Student: The target is a DUF1330 domain-containing protein from Novosphingobium, possibly just one domain of it.

Target sequence: MTDTPKGYVVAEVDVHDAEGFAAYRAAVPAVIAQFGGRYVVRGGAITGVEGGAPTGRIVIVEFPSKAQAEAFVNSAEYAPVAAIRQRTSSSRLFVVEGVEG

Starting binder: DNENEDENEDEKNRRLYEDILIILYVVYRSVKKLKERGEDPEEIRKLAEDGVSVAEKLMKKAGLNDEEVRKKFEEFKRKLMRLASQ

Predicted starting complex, target first:
């Protein structure tokens, strides 16, 4: 009966190699899906309100739990894909637990 | 390898090709695991098709038309689409 709170991978990504980053965009949805993730934000328009808006695109991926989001970011499947992102962009990623449903 | 500027175009294209192959391999393994779990066949097919479609576009942008490259890509594409269609 009790549902586990969702987990979220939140990323701010400033792309500086668009061609290389396109390869990352092609692969990462399949790995996300393998770990049960769903995009809830994927580079949508940003309106700054206070404190300065992010300079890069924002990505938020929802996973069934924080543990599952952590499994994704630490996975052998994601590692080579993450390396492409790291080479082609400056990014900040973290995992945060959502509220209980 | 990033040090020799006159060779940068060929090295960038080779790097992009290697990234494309890694990404197709990762997509293949992810699709296989999703199928083993009995996940939604429509979602699995879409993931496979999207990966192939983007990889093809990237190969064209990089000018990757070598016969060996095309052969490996087509072989992998066939394996992936057969897996996704089972």
């Amino acid at each position: 009966m009790t549902d586990t709170p969702k987990g979220y991978v939140v990323a701010e990504v400033d792309v500086h190699d668009a061609e290389g980053f396109a390869a990352y965009r092609a692969a990462v949805p399949a790995v996300i899906a393998q770990f049960g993730g769903r995009y809830v934000v994927r580079g949508g328009a940003i309106t700054g309100v206070e404190g300065g808006a992010p300079t890069g695109r924002i990505v938020i991926v929802e996973f069934p739990s924080k543990a599952q989001a952590e499994a994704f970011v630490n996975s052998a499947e994601y590692a080579p894909v993450a390396a492409i992102r790291q080479r082609t962009s400056s990014s900040r990623l973290f995992v945060v637990e959502g509220v209980e449903g | 390898d990033n040090e020799n500027e006159d060779e940068n175009e060929d090295e960038k294209n080779r790097r992009l090709y290697e990234d494309i192959l890694i990404i197709l391999y990762v997509v293949y393994r992810s699709v296989k695991k999703l199928k083993e779990r009995g996940e939604d066949p429509e979602e699995i097919r879409k993931l496979a098709e999207d990966g192939v479609s983007v990889a093809e576009k990237l190969m064209k942008k990089a000018g990757l038309n070598d016969e060996e490259v095309r052969k490996k890509f087509e072989e992998f594409k066939r394996k992936l689409m057969r897996l996704a269609s089972q």

Tutor: All the structures and binding effects we discuss are computed, not measured.

Student: Should a mutant with Glu43→Gln, Leu47→Ile and Leu58→Ala bind worse than the starting design?

Tutor: Yes, it is predicted to bind worse, so the start remains the current lead. All three edits lie on the binder's second helix. Ile47 keeps leucine's contact with target Ala30 but loses Pro29, and Ala58 no longer reaches target Ala22 and Ala23. Gln43, like the glutamate, only grazes target Ala33. Lost nonpolar packing is a likely cause, though the edits are not separated here.

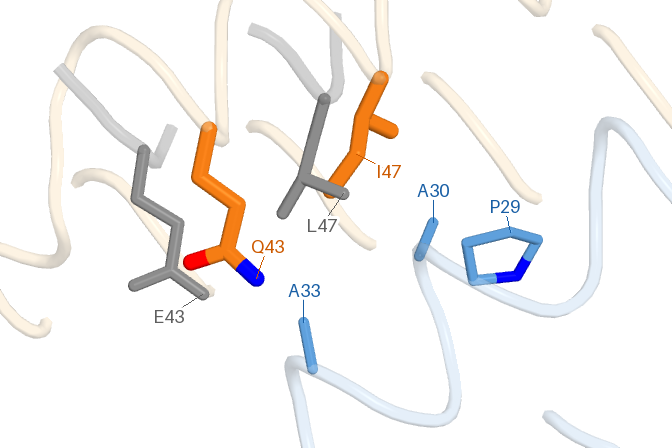
Leu47→Ile and Glu43→Gln beside target Pro29, Ala30 and Ala33, with old side chains gray, new ones orange and target residues blue. Dashes in these pictures mark polar contacts in a single prediction; the text follows the consensus of the predictions, so the two can differ.

Student: Is complex formation favoured or disfavoured by Glu43→Phe?

Tutor: Neither, by the prediction, and the lead is unchanged. The ring rests against target Ala33, which glutamate only brushed, but this brings no evident gain.

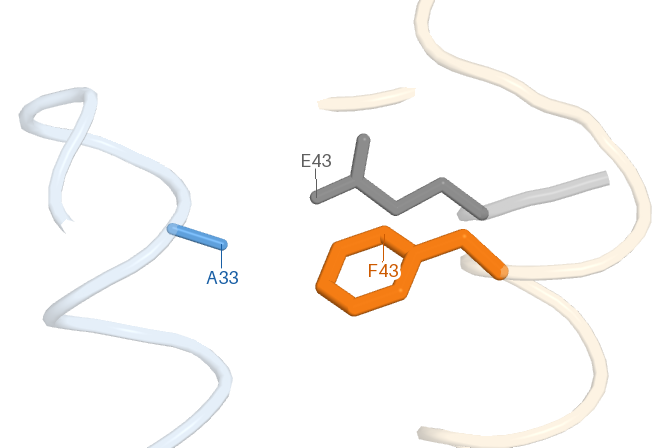
Glu43→Phe beside target Ala33.

Student: With Asp19→Ala, Ile23→Val and Arg29→Ser, does the binder become less sticky?

Tutor: Yes, less sticky in the model. On the first helix, Asp19 lies against target Ile84 and forms a salt bridge with Arg87; alanine loses the bridge and most of that packing. Ile23 spans target Ala23, Ala26 and Ala27, whereas valine reaches only Ala23. Position 29 makes no lasting contact either way. Either loss could matter.

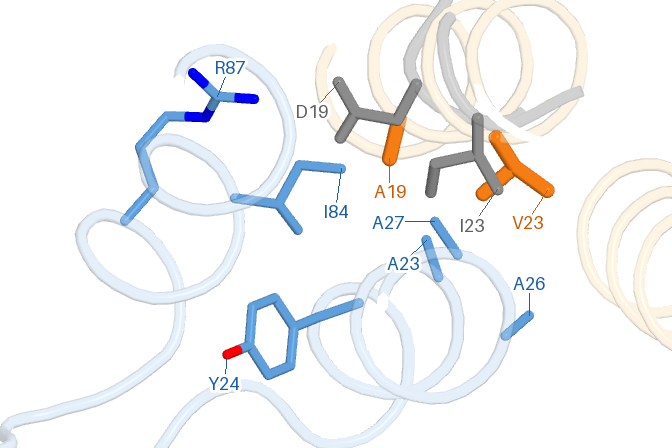
Ile23→Val and Asp19→Ala near target Ala23, Ala26, Ala27, Ile84 and Arg87.

Student: With Asp19→Glu, is binding tightened or loosened?

Tutor: Loosened, by the look of the prediction. Glutamate keeps both the packing on target Ile84 and the bridge to Arg87, so the contacts don't explain it. Perhaps the longer chain pays more to hold the same arrangement.

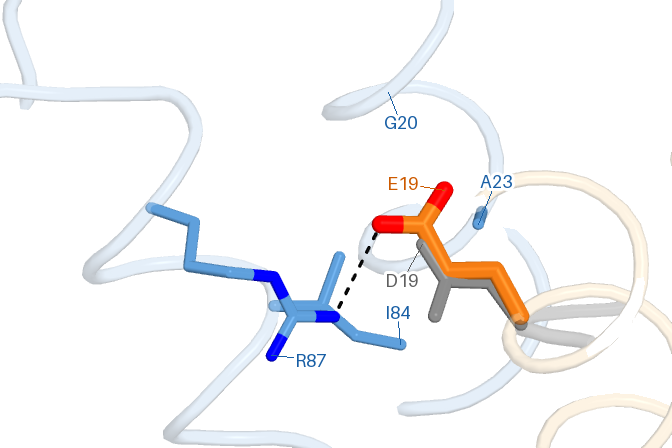
Asp19→Glu near target Ile84 and Arg87.

Student: Should Ile23→Tyr bind worse than the current lead?

Tutor: Yes, it is expected to bind far worse, and no reliable bound arrangement emerges. Isoleucine lies on the small methyl groups of target Ala23, Ala26 and Ala27. A large ring tipped with a polar hydroxyl may be hard to bury there.

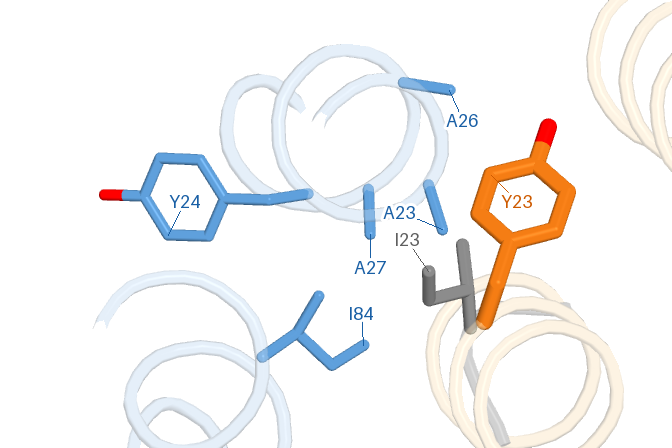
Ile23→Tyr near target Ala23, Ala26 and Ala27.

Student: Does Ser30→Asn favour or disfavour the complex?

Tutor: The model disfavours it. Binder Ser30, on the first helix, sits against target Ala30 and hydrogen-bonds to Gln34. Asparagine touches target Ala30, Val31 and Gln34 but loses that bond. It may be too large, or leave its amide poorly paired.

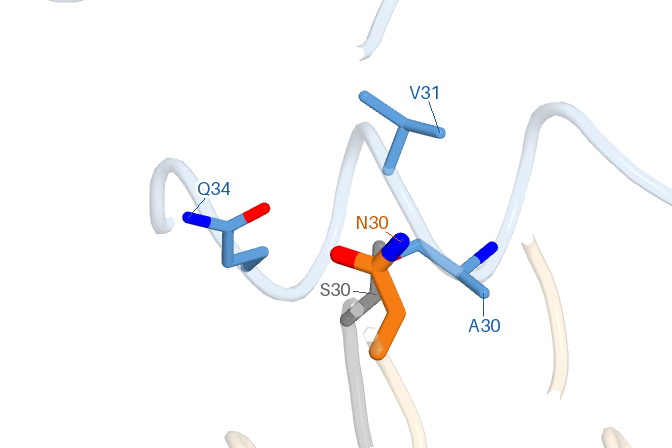
Ser30→Asn beside target Ala30, Val31 and Gln34.

Student: Does Arg37→Lys make the binder less sticky?

Tutor: No, it is predicted to be about equally sticky, and the lead stays. Near the end of the first helix, either side chain donates a hydrogen bond to the backbone of target Gln34. A salt bridge also appears between binder Lys12 and target Glu19, without a net benefit.

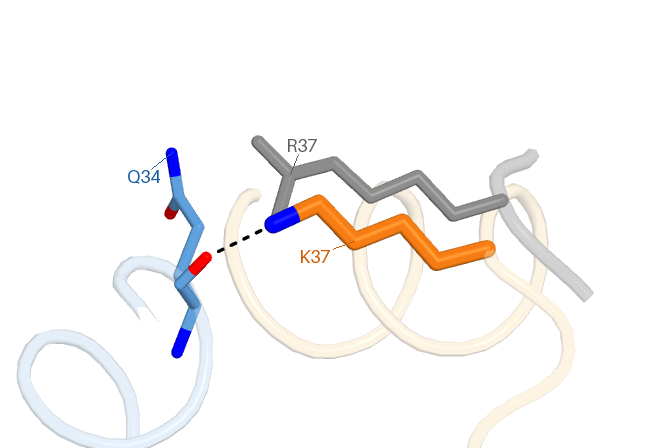
Arg37→Lys beside target Gln34.

Student: Do Ile23→Phe, Arg37→Gln and Leu47→Ile together tighten or loosen binding?

Tutor: They loosen the computed binding. Phe23 covers the same target alanines as isoleucine, and Gln37 keeps the bond to the target's Gln34 backbone. Ile47, however, loses target Pro29 and only skims Ala30. That is the visible loss, but the ring could also carry a cost.

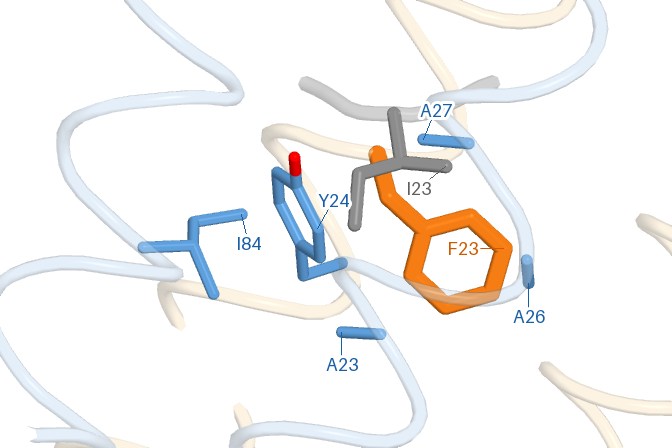
Ile23→Phe near target Ala23, Ala26 and Ala27.

Student: Should Ser30→Phe bind worse than the current lead?

Tutor: Yes, far worse in the prediction, with no dependable placement on the target. Serine fits against target Ala30 and Gln34, and a ring probably has too little room there.

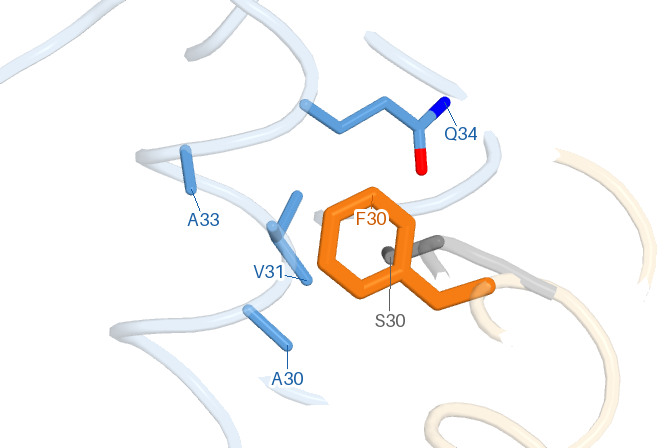
Ser30→Phe near target Ala30, Val31, Ala33 and Gln34.

Student: Is complex formation favoured or disfavoured by Ser30→Ala?

Tutor: Favoured, according to the model, so this mutant becomes the current lead. Alanine still packs against target Ala30, although the hydrogen bond to Gln34 disappears, as does binder Leu34's contact with that glutamine. The contacts alone don't explain a gain. Alanine does suit helices and is easier to bury than serine, which may compensate.

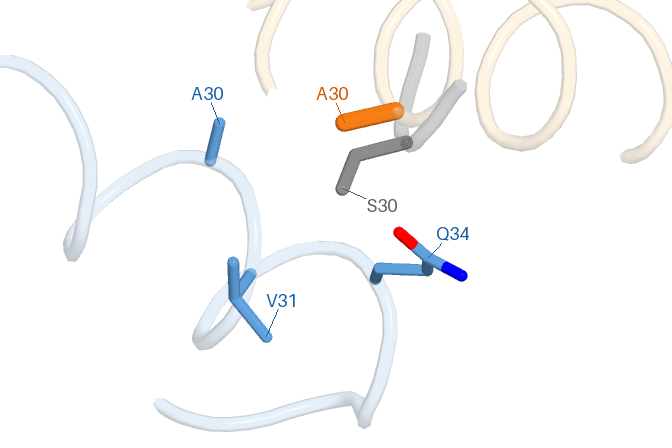
Ser30→Ala beside target Ala30, Val31 and Gln34.

Student: With Val54→Phe, does the binder become less sticky?

Tutor: Yes, it is predicted to be less sticky. Both side chains reach from the second helix to target Ala26, so the contacts offer no clear reason. The rigid ring may fit awkwardly.

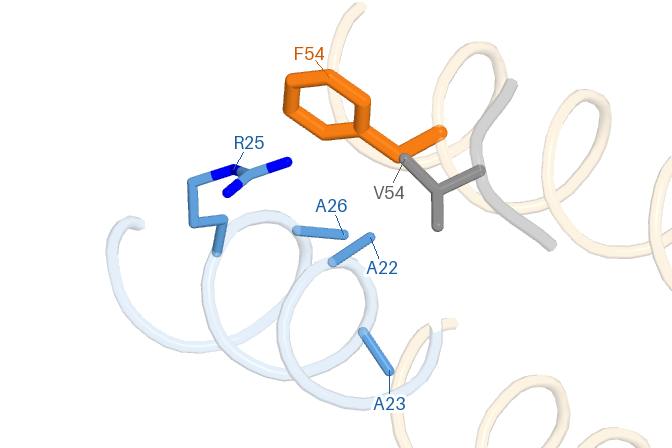
Val54→Phe near target Ala22, Ala23, Arg25 and Ala26.

Student: With the binder's Ala30→Arg, is binding tightened or loosened?

Tutor: Greatly loosened in the model, which finds no convincing complex. A methyl group nestled against target Ala30 becomes a long, charged chain. As with phenylalanine, crowding is the likely problem.

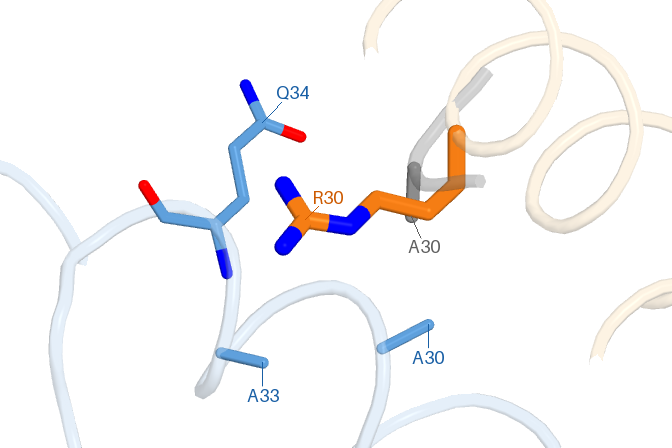
Binder Ala30→Arg near target Ala30, Ala33 and Gln34.

Student: Should Leu58→Ala by itself bind worse than the current lead?

Tutor: Yes, weaker binding is predicted. In this lead, Leu58 packs against target Ala23. Alanine falls short, and binder Asp19 loses its contact with the same residue. Against such a small target side chain, the binder apparently has to supply the reach.

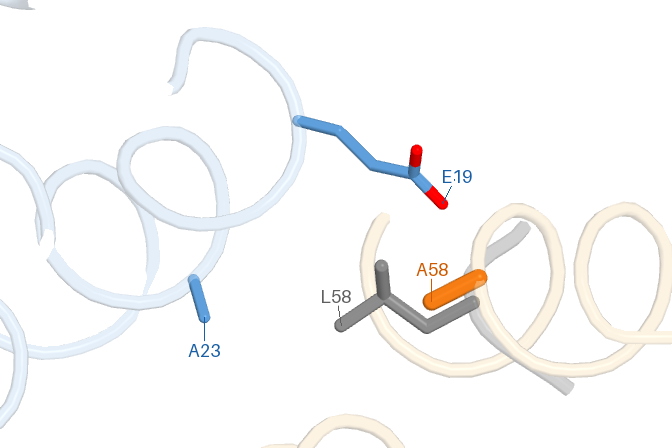
Leu58→Ala near target Glu19 and Ala23.

Student: Does Val54→Met favour or disfavour the complex?

Tutor: Neither; computed binding is about the same, so the lead keeps valine. Methionine also packs on target Ala26. Its flexibility may let it settle where phenylalanine cannot.

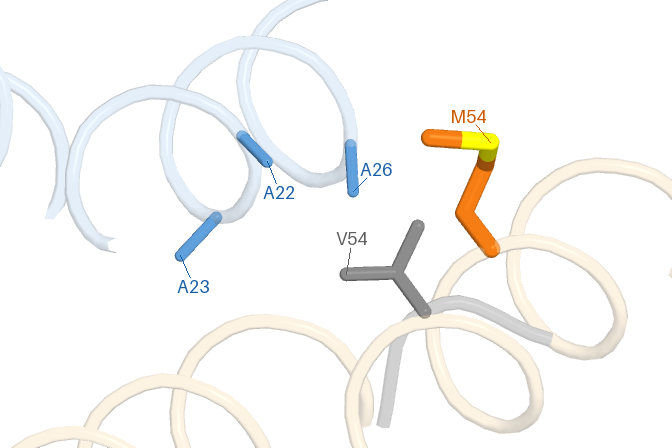
Val54→Met near target Ala22, Ala23 and Ala26.

Student: Does Val26→Thr make the binder less sticky?

Tutor: No, it is predicted to be stickier, and it becomes the current lead. Valine on the first helix packs against target Val81. Threonine, similarly branched but with a hydroxyl replacing a methyl, keeps that contact and adds target Ala27. No new hydrogen bond is evident, so a closer fit is a plausible explanation.

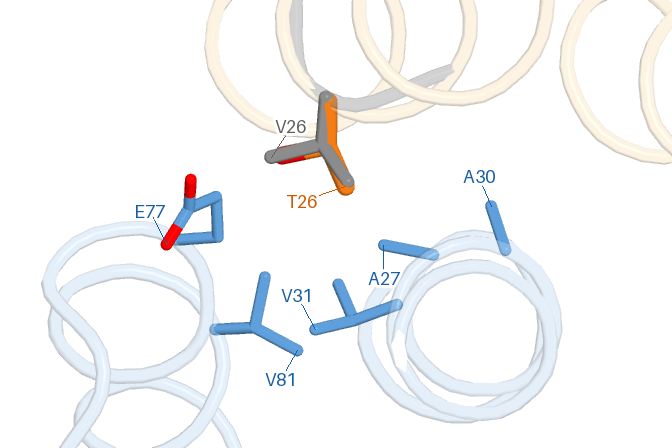
Val26→Thr near target Ala27, Glu77 and Val81.

Student: With the binder's Ala30→Ser, Arg37→Gln and Gly51→Ala, is binding tightened or loosened?

Tutor: Tightened, the prediction suggests, making this the current lead. Ser30 keeps the contact with target Ala30 and regains the hydrogen bond to Gln34. Gln37 bonds to the backbone of target Gln34, where arginine also reached that of Ala33. Ala51 lightly touches target Ala26, unlike glycine, and may steady the second helix. Binder Val27 and Leu34 also gain packing on target Ala30 and Gln34, respectively. No edit can be credited alone, especially as alanine earlier outperformed serine at position 30.

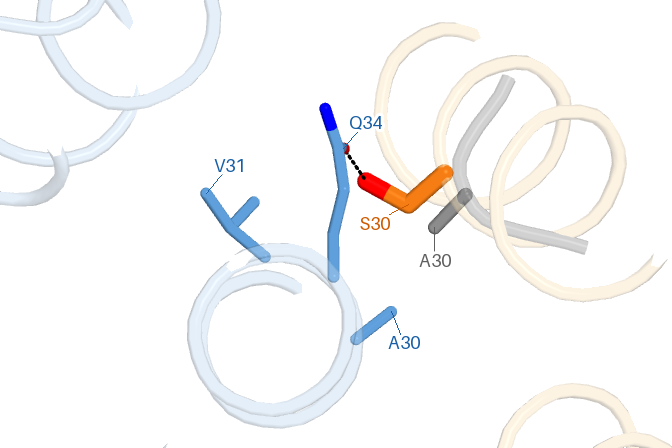
Binder Ala30→Ser beside target Ala30, Val31 and Gln34.

Student: Which design is best overall?

Tutor: That last mutant, which is predicted to bind far better than the start, with a confidently modelled interface. It carries Val26→Thr, Arg37→Gln and Gly51→Ala, while position 30 is back to serine.

Final binder: DNENEDENEDEKNRRLYEDILIILYTVYRSVKKLKEQGEDPEEIRKLAEDAVSVAEKLMKKAGLNDEEVRKKFEEFKRKLMRLASQ

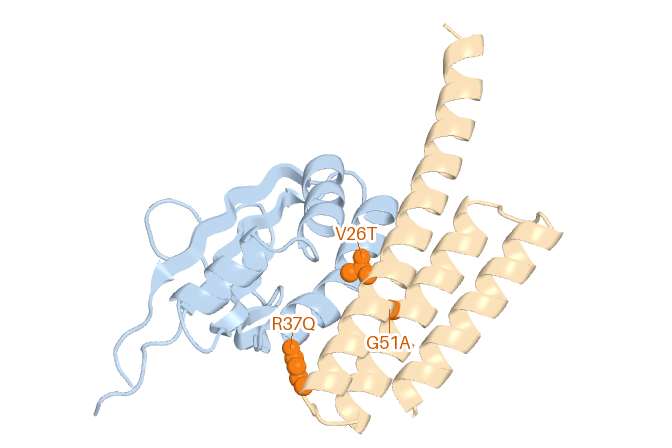
The final complex, with the target pale blue, the binder pale orange and side chains that differ from the start as orange spheres.

Student: What does this target want from a binder?

Tutor: The predictions favour medium-sized aliphatic side chains over its alanine-rich helix, with binder Ile23, Leu47, Val54 and Leu58 covering the stretch from target Ala22 to Ala30. Methionine is tolerated at 54, while the evidence for Leu47 comes only from combined edits. Against target Pro80, Val81, Ile84 and Arg87, the design uses Ile22, Thr26 and Asp19, with threonine preferred to valine and aspartate to glutamate.

Binder position 30 should stay small, as alanine or serine. Position 37 can reach the target's Gln34 backbone with arginine, lysine or glutamine. The predictions argue against anything larger than serine at 30, tyrosine at 23, phenylalanine at 54 and trimming Leu58 to alanine.